Mutating a nanobody against a Paracoccaceae acyl dehydratase

The target is an acyl dehydratase from Paracoccaceae, possibly one domain of it: MTIAFDFTVTTDRMEAFRSISGDDNPIHFDTFFARERGFDGPIVYGGLLIAEVSRLLGTALPGHGCVWQSLTMKFRRPLLVGERAQLEAEVKHETPPLGIRLIRLTISAGGRRIAEGEAMTLLPEPRSAREAAE

The starting binder is a nanobody (VHH): QVQLQESGGGLVQPGGSLRLSCAASGSITSNTLVGWYRQAPGKQREPVAISITVSLPRYAEPVKGRFTISRDNAQNKVYLQMNSLKPEDTAVYYCWLYELGLHRESWGQGTQVTVSS

In silico complex, binder last:
């Protein structure tokens, strides 16, 4: 099963992430500083890309009730602020009776690979059948 | 691709015990899921137990409290201790390994477990 979210990271969201993280690295908001470093403009926080993963995992695949066991992300290329991107999630393996899912994650923009990784999600084990049989 | 070889299957009476072993040709690490599946005649292969980490096992409901999975990462070995065996446990048991990051799945050839009077 594969799903995709389209998203665009606006300056408002960049400012919100700066506020909550305390990450004031100028590469994320200062155009001149970013261009001196070889980028076409300010680049999106890696943490905001992970926030998009969090939204997808928690709301769609696997959705409500999941808990992260692990997440691995590799950042291949920068995403520019304001650039439209797509997060794809593909189930690579699932063991539903055990509540385990392995999900491949890919973020792309303009045909470029921005980031890639894998999440393992768990569904908490249900309360015992003894308690449910009441 | 990791090669897996099971051993320890056989014929046992109801209520008995068996210990399955699986030797892996490659490294078992914290980035490796290992487990056991089984397939009874005329049924689909089903999960039995998966070791997510050394300290985090998950079990299928019919085997909870009777089976215990363990792993020895240093020796590249996976084990399944099967106690209080029932005729319903009769199946071919397959060792299973999944390499995180590579998204690569490996299966053993299987070992027969028969629980019969």
């Amino acid at each position: 099963m594969t799903i995709a979210f389209d998203f665009t990271v606006t300056t408002d969201r960049m400012e919100a992430f700066r506020s909550i993280s305390g990450d004031d690295n100028p590469i994320h908001f200062d155009t001149f500083f970013a261009r001196e470093r070889g980028f076409d403009g300010p680049i999106v926080y890696g943490g905001l890309l992970i926030a998009e993963v969090s939204r997808l995992l928690g709301t769609a695949l696997p959705g409500h009730g999941c808990v992260w066991q692990s997440l691995t992300m590799k950042f291949r290329r920068p995403l520019l602020v304001g650039e439209r991107a797509q997060l794809e999630a593909e189930v690579k393996h699932e063991t539903p009776p055990l509540g385990i899912r392995l999900i491949r994650l890919t973020i792309s923009a303009g045909g470029r690979r921005i980031a890639e990784g894998e999440a393992m999600t768990l569904l908490p084990e249900p309360r015992s059948a003894r308690e449910a049989a009441e | 691709q990791v090669q897996l070889q099971e051993s320890g299957g056989g014929l046992v009476q109801p209520g008995g015990s068996l210990r399955l072993s699986c030797a892996a040709s490659g490294s078992i690490t914290s980035n490796t899921l290992v487990g056991w599946y089984r397939q009874a005649p005329g049924k689909q292969r089903e999960p039995v137990a998966i070791s997510i980490t050394v300290s985090l096992p998950r079990y299928a409901e019919p085997v909870k409290g009777r089976f215990t999975i363990s792993r020895d990462n240093a020796q590249n070995k996976v084990y399944l201790q099967m106690n209080s065996l029932k005729p319903e446990d009769t199946a071919v048991y397959y060792c299973w390994l999944y390499e995180l990051g590579l998204h690569r799945e490996s299966w053993g050839q299987g070992t027969q477990v028969t629980v019969s009077s």

The site consists mostly of target strands, which contribute Q69, T72, K92, H93, T95, I100, L102 to R104, E118, M120 and L122. It also includes helical P97 and L98 and a loop carrying L123 to E125. Residues are numbered sequentially along each chain, not by an antibody scheme.

Every structure and binding outcome here is computed, not measured. Each trial mutates the parent, meaning the best design so far, and is compared with it.

1. What does I52E do in the binder's CDR2? The predicted effect is strongly negative. Isoleucine rests against target Q69, I100, M120 and L122, whereas the glutamate variant cannot be placed on the target reliably. Burying a charge in this largely nonpolar patch is probably costly. The parent stays.

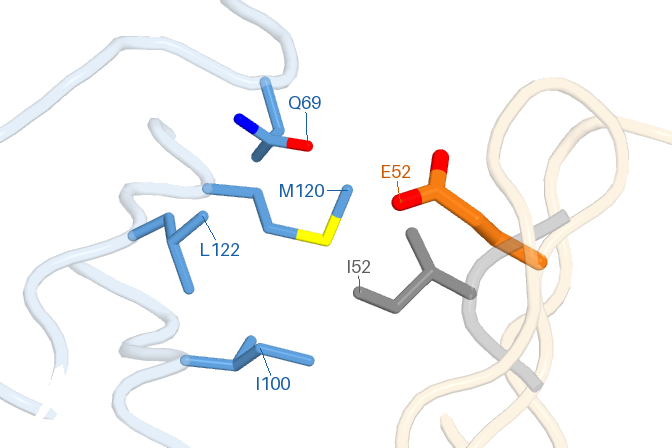
I52E is shown by target Q69, I100, M120 and L122, with the old side chain gray, the new one orange and target residues blue. Only one of the repeated predictions is pictured each time, with dashes for its possible hydrogen bonds; a bond that most other predictions lack is treated as absent in the text.

2. How does Y98S in CDR3 fare? It is predicted to bind far more weakly and is dropped. The tyrosine lies against target H93 and L102, and with serine no dependable binding arrangement emerges. A side chain this small presumably cannot replace the ring's broad surface.

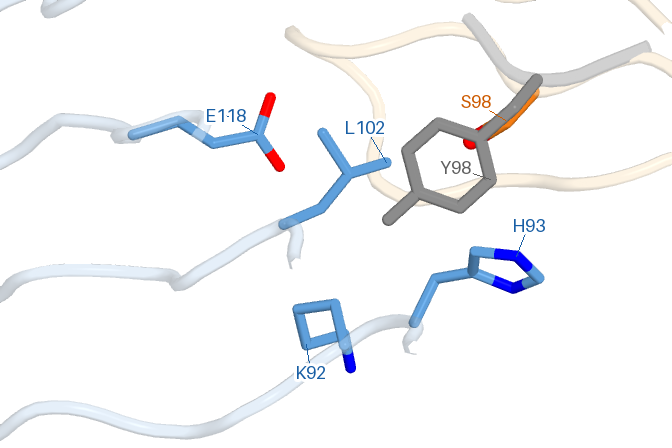
Y98S is shown with target K92, H93, L102 and E118.

3. What follows from L100I, also in CDR3? The predicted effect is positive, and this design becomes the parent. Leucine contacts target L102, while isoleucine keeps that contact and adds target E118. Both are nonpolar and equal in size, so the different branching may suit the loop as it stands here.

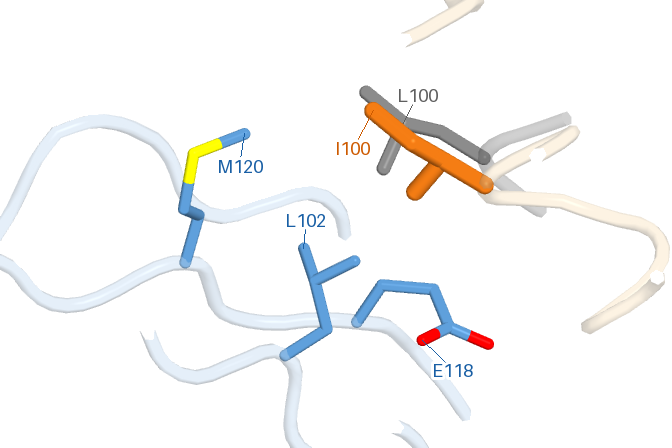
L100I is shown with target L102, E118 and M120.

4. What happens next door with G101Q? The variant is predicted to bind more tightly, so Q101 joins I100 in the parent. Glycine only grazes target E118, and glutamine only grazes T72 and E118, while binder H103 loses its hydrogen bond to E118. These contacts do not explain the gain, though replacing a flexible glycine might steady CDR3.

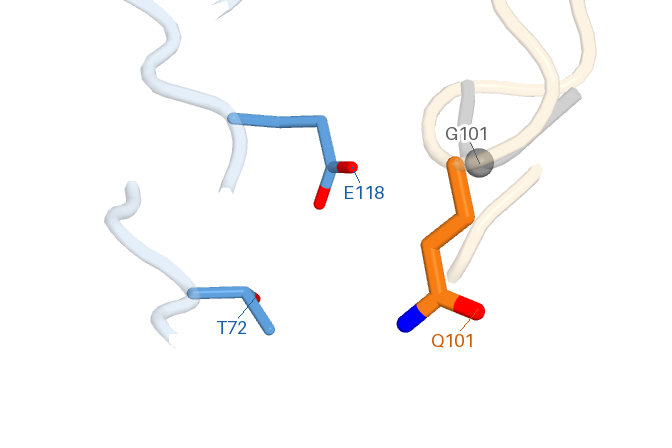
G101Q is shown with target T72 and E118.

5. What is the effect of H103F in CDR3? It is predicted to be positive, and F103 is carried forward. Histidine sits against target K92, R104 and E118. Phenylalanine retains these and reaches target I103, while binder L33 gains contact with target L102. A larger, nonpolar ring probably lies well along the carbon stems of those charged side chains, and histidine's hydrogen bond is already absent in this parent.

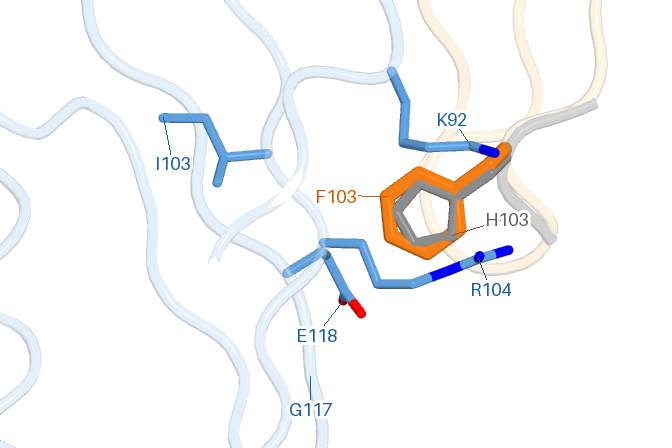
H103F is shown with target K92, I103, R104, G117 and E118.

6. How does E105L, toward the end of CDR3, compare? Predicted binding is weaker, so glutamate stays. It brushes target H93, whereas leucine finds no lasting partner. Binder L33 also loses target L102, and binder P47 loses target T95, which suggests a shift in how the nanobody sits.

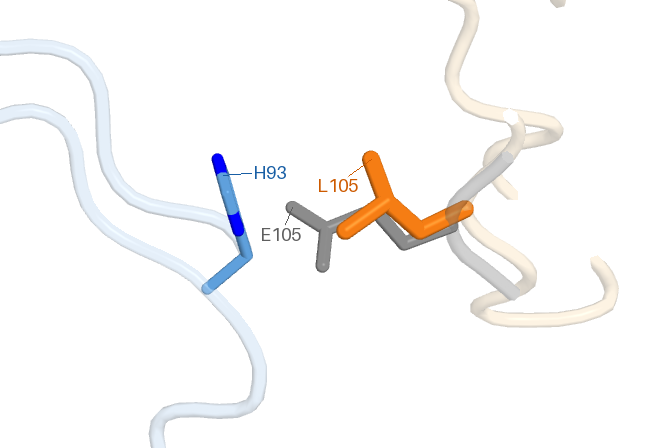
E105L is shown with target H93.

7. What comes of Y59F in CDR2? Predicted binding is essentially unchanged, and the parent is kept. Tyrosine lightly touches target L98 and E125, and phenylalanine lightly touches only L98. The hydroxyl appears to matter little at this edge of the interface.

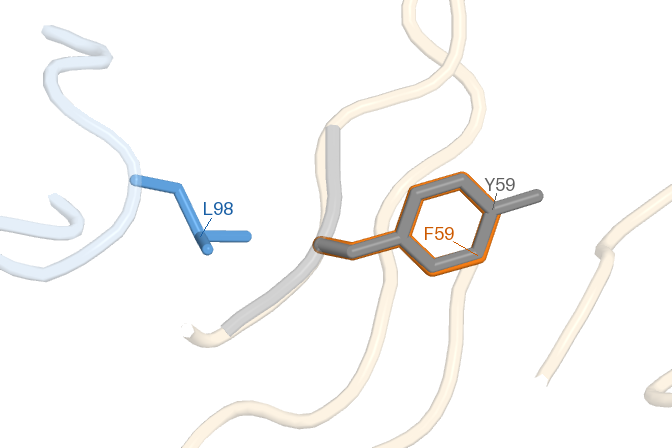
Y59F is shown with target L98.

8. What does I52T do in CDR2? The predicted effect is negative, and isoleucine remains. Of its partners, target Q69, I100, M120 and L122, threonine holds only M120. Binder I100 also loses target L102. Threonine is branched like isoleucine, but probably too short and polar to cover the patch.

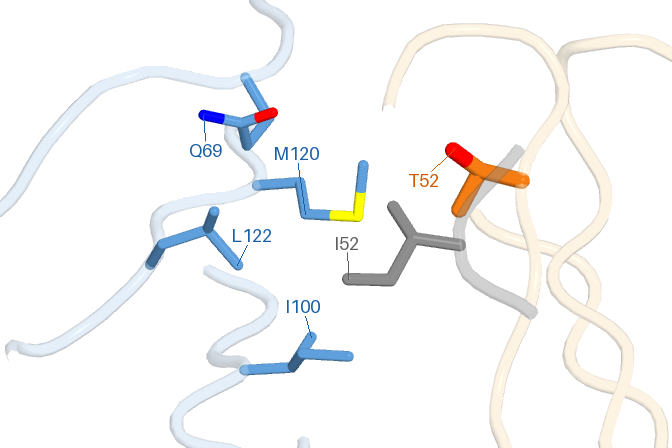
I52T is shown with target Q69, I100, M120 and L122.

9. How does F103I fare in CDR3? It is predicted to bind much more weakly and is set aside. Phenylalanine spans target K92, I103, R104 and E118, but isoleucine meets only K92, and binder I100 loses target E118. Being nonpolar seems insufficient here without the ring's reach.

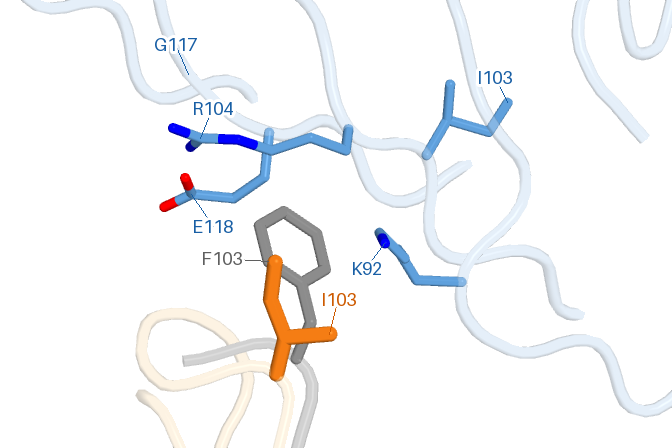
F103I is shown with target K92, I103, R104, G117 and E118.

10. And F103M at the same position? The predicted effect is negative, though less severe than with isoleucine, and F103 stays. Methionine keeps target K92, R104 and E118 but misses I103, and binder L33 loses target L102. A long, flexible chain seems to supply the reach while only partly replacing a flat ring.

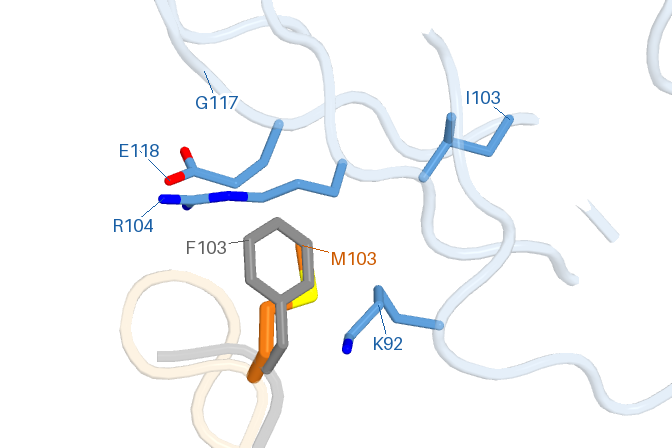
F103M is shown with target K92, I103, R104, G117 and E118.

11. What does Q101R do in CDR3? Its predicted effect is about neutral, so the parent keeps glutamine. Where glutamine skims target T72 and E118, arginine presses against both and forms a salt bridge with E118. The cost of shedding water and immobilizing a long side chain may offset that pairing.

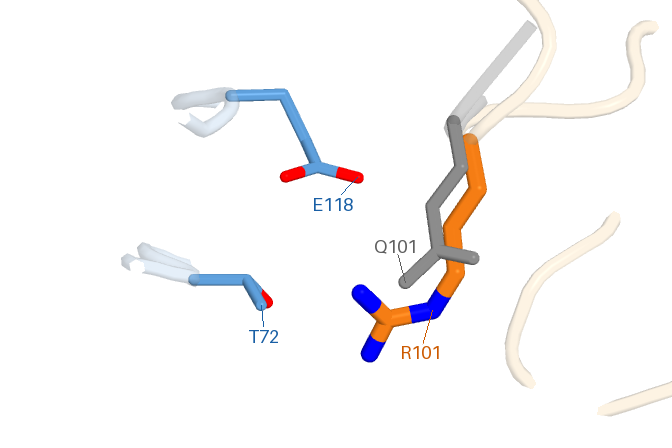
Q101R is shown with target T72 and E118.

12. What happens with R58F in CDR2? Predicted binding is far weaker, and the mutation is discarded. Arginine hydrogen-bonds to the backbone of target L98 and L123, lies against L98, L122 and E125, and forms a salt bridge with E125. Phenylalanine contacts only target I100 and L122. Binder P47 also loses target T95, binder I52 loses L122, and binder K64 loses its own salt bridge to E125. Arginine's charge and hydrogen bonds probably anchor this whole side of the interface.

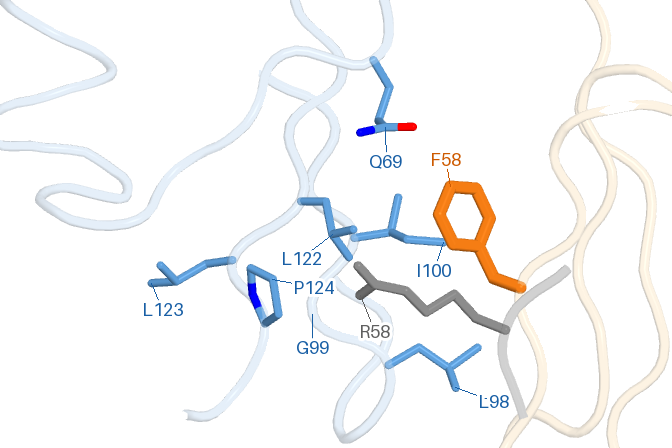
R58F is shown with target Q69, L98, G99, I100, L122, L123 and P124.

13. How does I52S in CDR2 compare? The variant is predicted to bind more weakly, leaving the parent in place. Serine gives up isoleucine's packing and merely grazes target M120. Binder V54 and S55 now meet target Q69, the latter through a hydrogen bond. However, binder P47 loses target T95, and binder R58 loses its hydrogen bond to L123 and its packing against E125. As with glutamate and threonine, the patch seems to miss a sizeable nonpolar side chain.

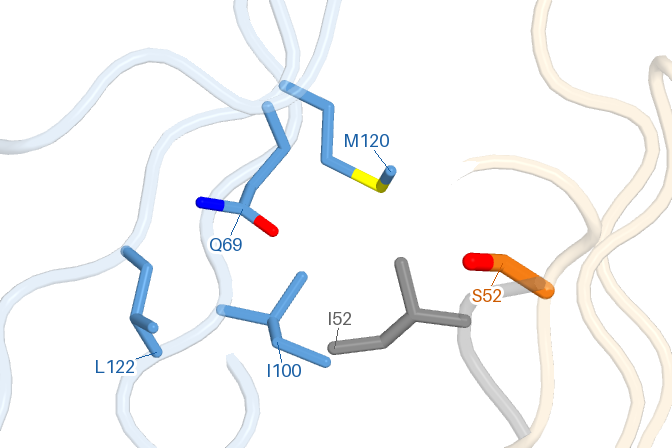
I52S is shown with target Q69, I100, M120 and L122.

14. What does R58Y do in CDR2? The predicted effect is strongly negative, and arginine is retained. Tyrosine hydrogen-bonds to target Q69 and rests on I100 and L122, but lacks arginine's backbone bonds and salt bridge. Binder Y37 gains a hydrogen bond to target H93, while binder I52 loses target I100 and L122, and binder K64 loses its salt bridge to E125. Even with a hydroxyl, a ring apparently cannot replace arginine's polar network.

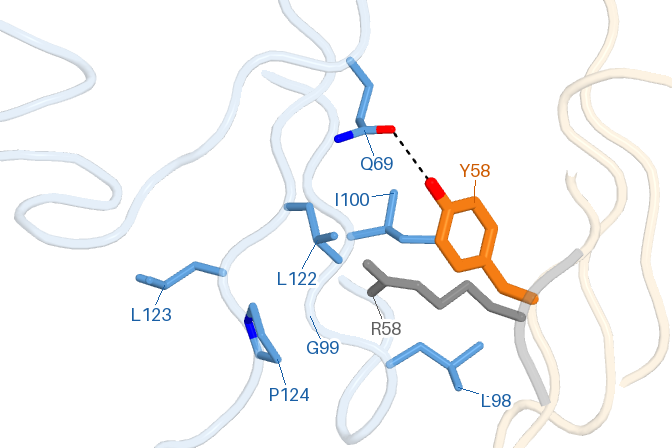
R58Y is shown with target Q69, L98, G99, I100, L122, L123 and P124.

15. What follows from I100L, which restores the original CDR3 residue? Predicted binding is about the same, and isoleucine stays. Both side chains now contact target L102 and E118. Isoleucine's earlier advantage may therefore depend on its neighbors, since binder positions 101 and 103 have changed in the meantime.

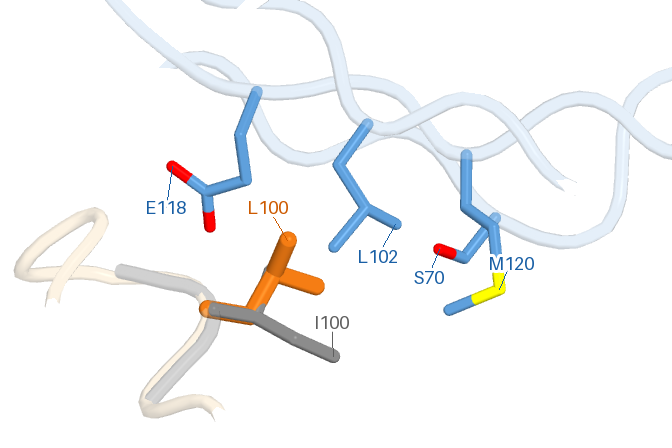
I100L is shown with target S70, L102, E118 and M120.

The best design carries L100I+G101Q+H103F, has a confidently modelled interface, and is predicted to bind far more tightly than the start: QVQLQESGGGLVQPGGSLRLSCAASGSITSNTLVGWYRQAPGKQREPVAISITVSLPRYAEPVKGRFTISRDNAQNKVYLQMNSLKPEDTAVYYCWLYEIQLFRESWGQGTQVTVSS

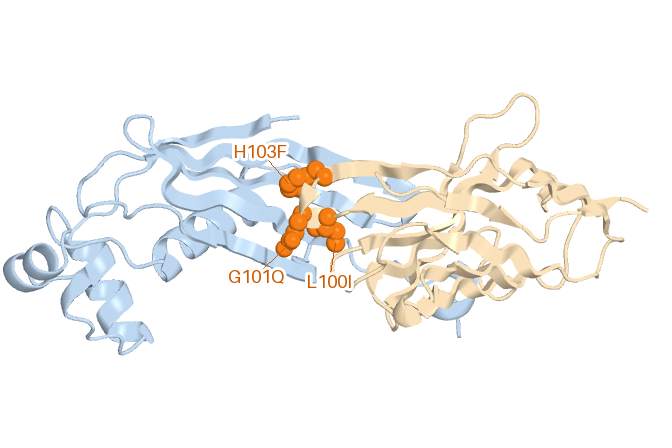
The whole final complex has the target in pale blue, the binder in pale orange and the side chains that differ from the start as orange spheres.

For this target, the predictions favor a nonpolar core with a charged anchor beside it. In CDR2, they favor isoleucine at binder position 52, covering target I100, M120 and L122, and arginine at 58, bonding to the target backbone and E125. Binder L33, P47, I50 and W96 add packing, and Y37 and K64 add polar contacts, though none of these is varied.

In CDR3, the predictions favor tyrosine at 98 over target H93 and L102, and phenylalanine at 103 across target K92, R104 and E118. With F103 and Q101 present, position 100 accepts isoleucine or leucine. Position 101 does better with glutamine than glycine, and arginine adds no clear benefit. CDR2 position 59 tolerates either tyrosine or phenylalanine.

The predictions argue against charged or small polar residues at binder position 52, serine at 98, phenylalanine or tyrosine at 58, isoleucine or methionine at 103, and leucine in place of E105.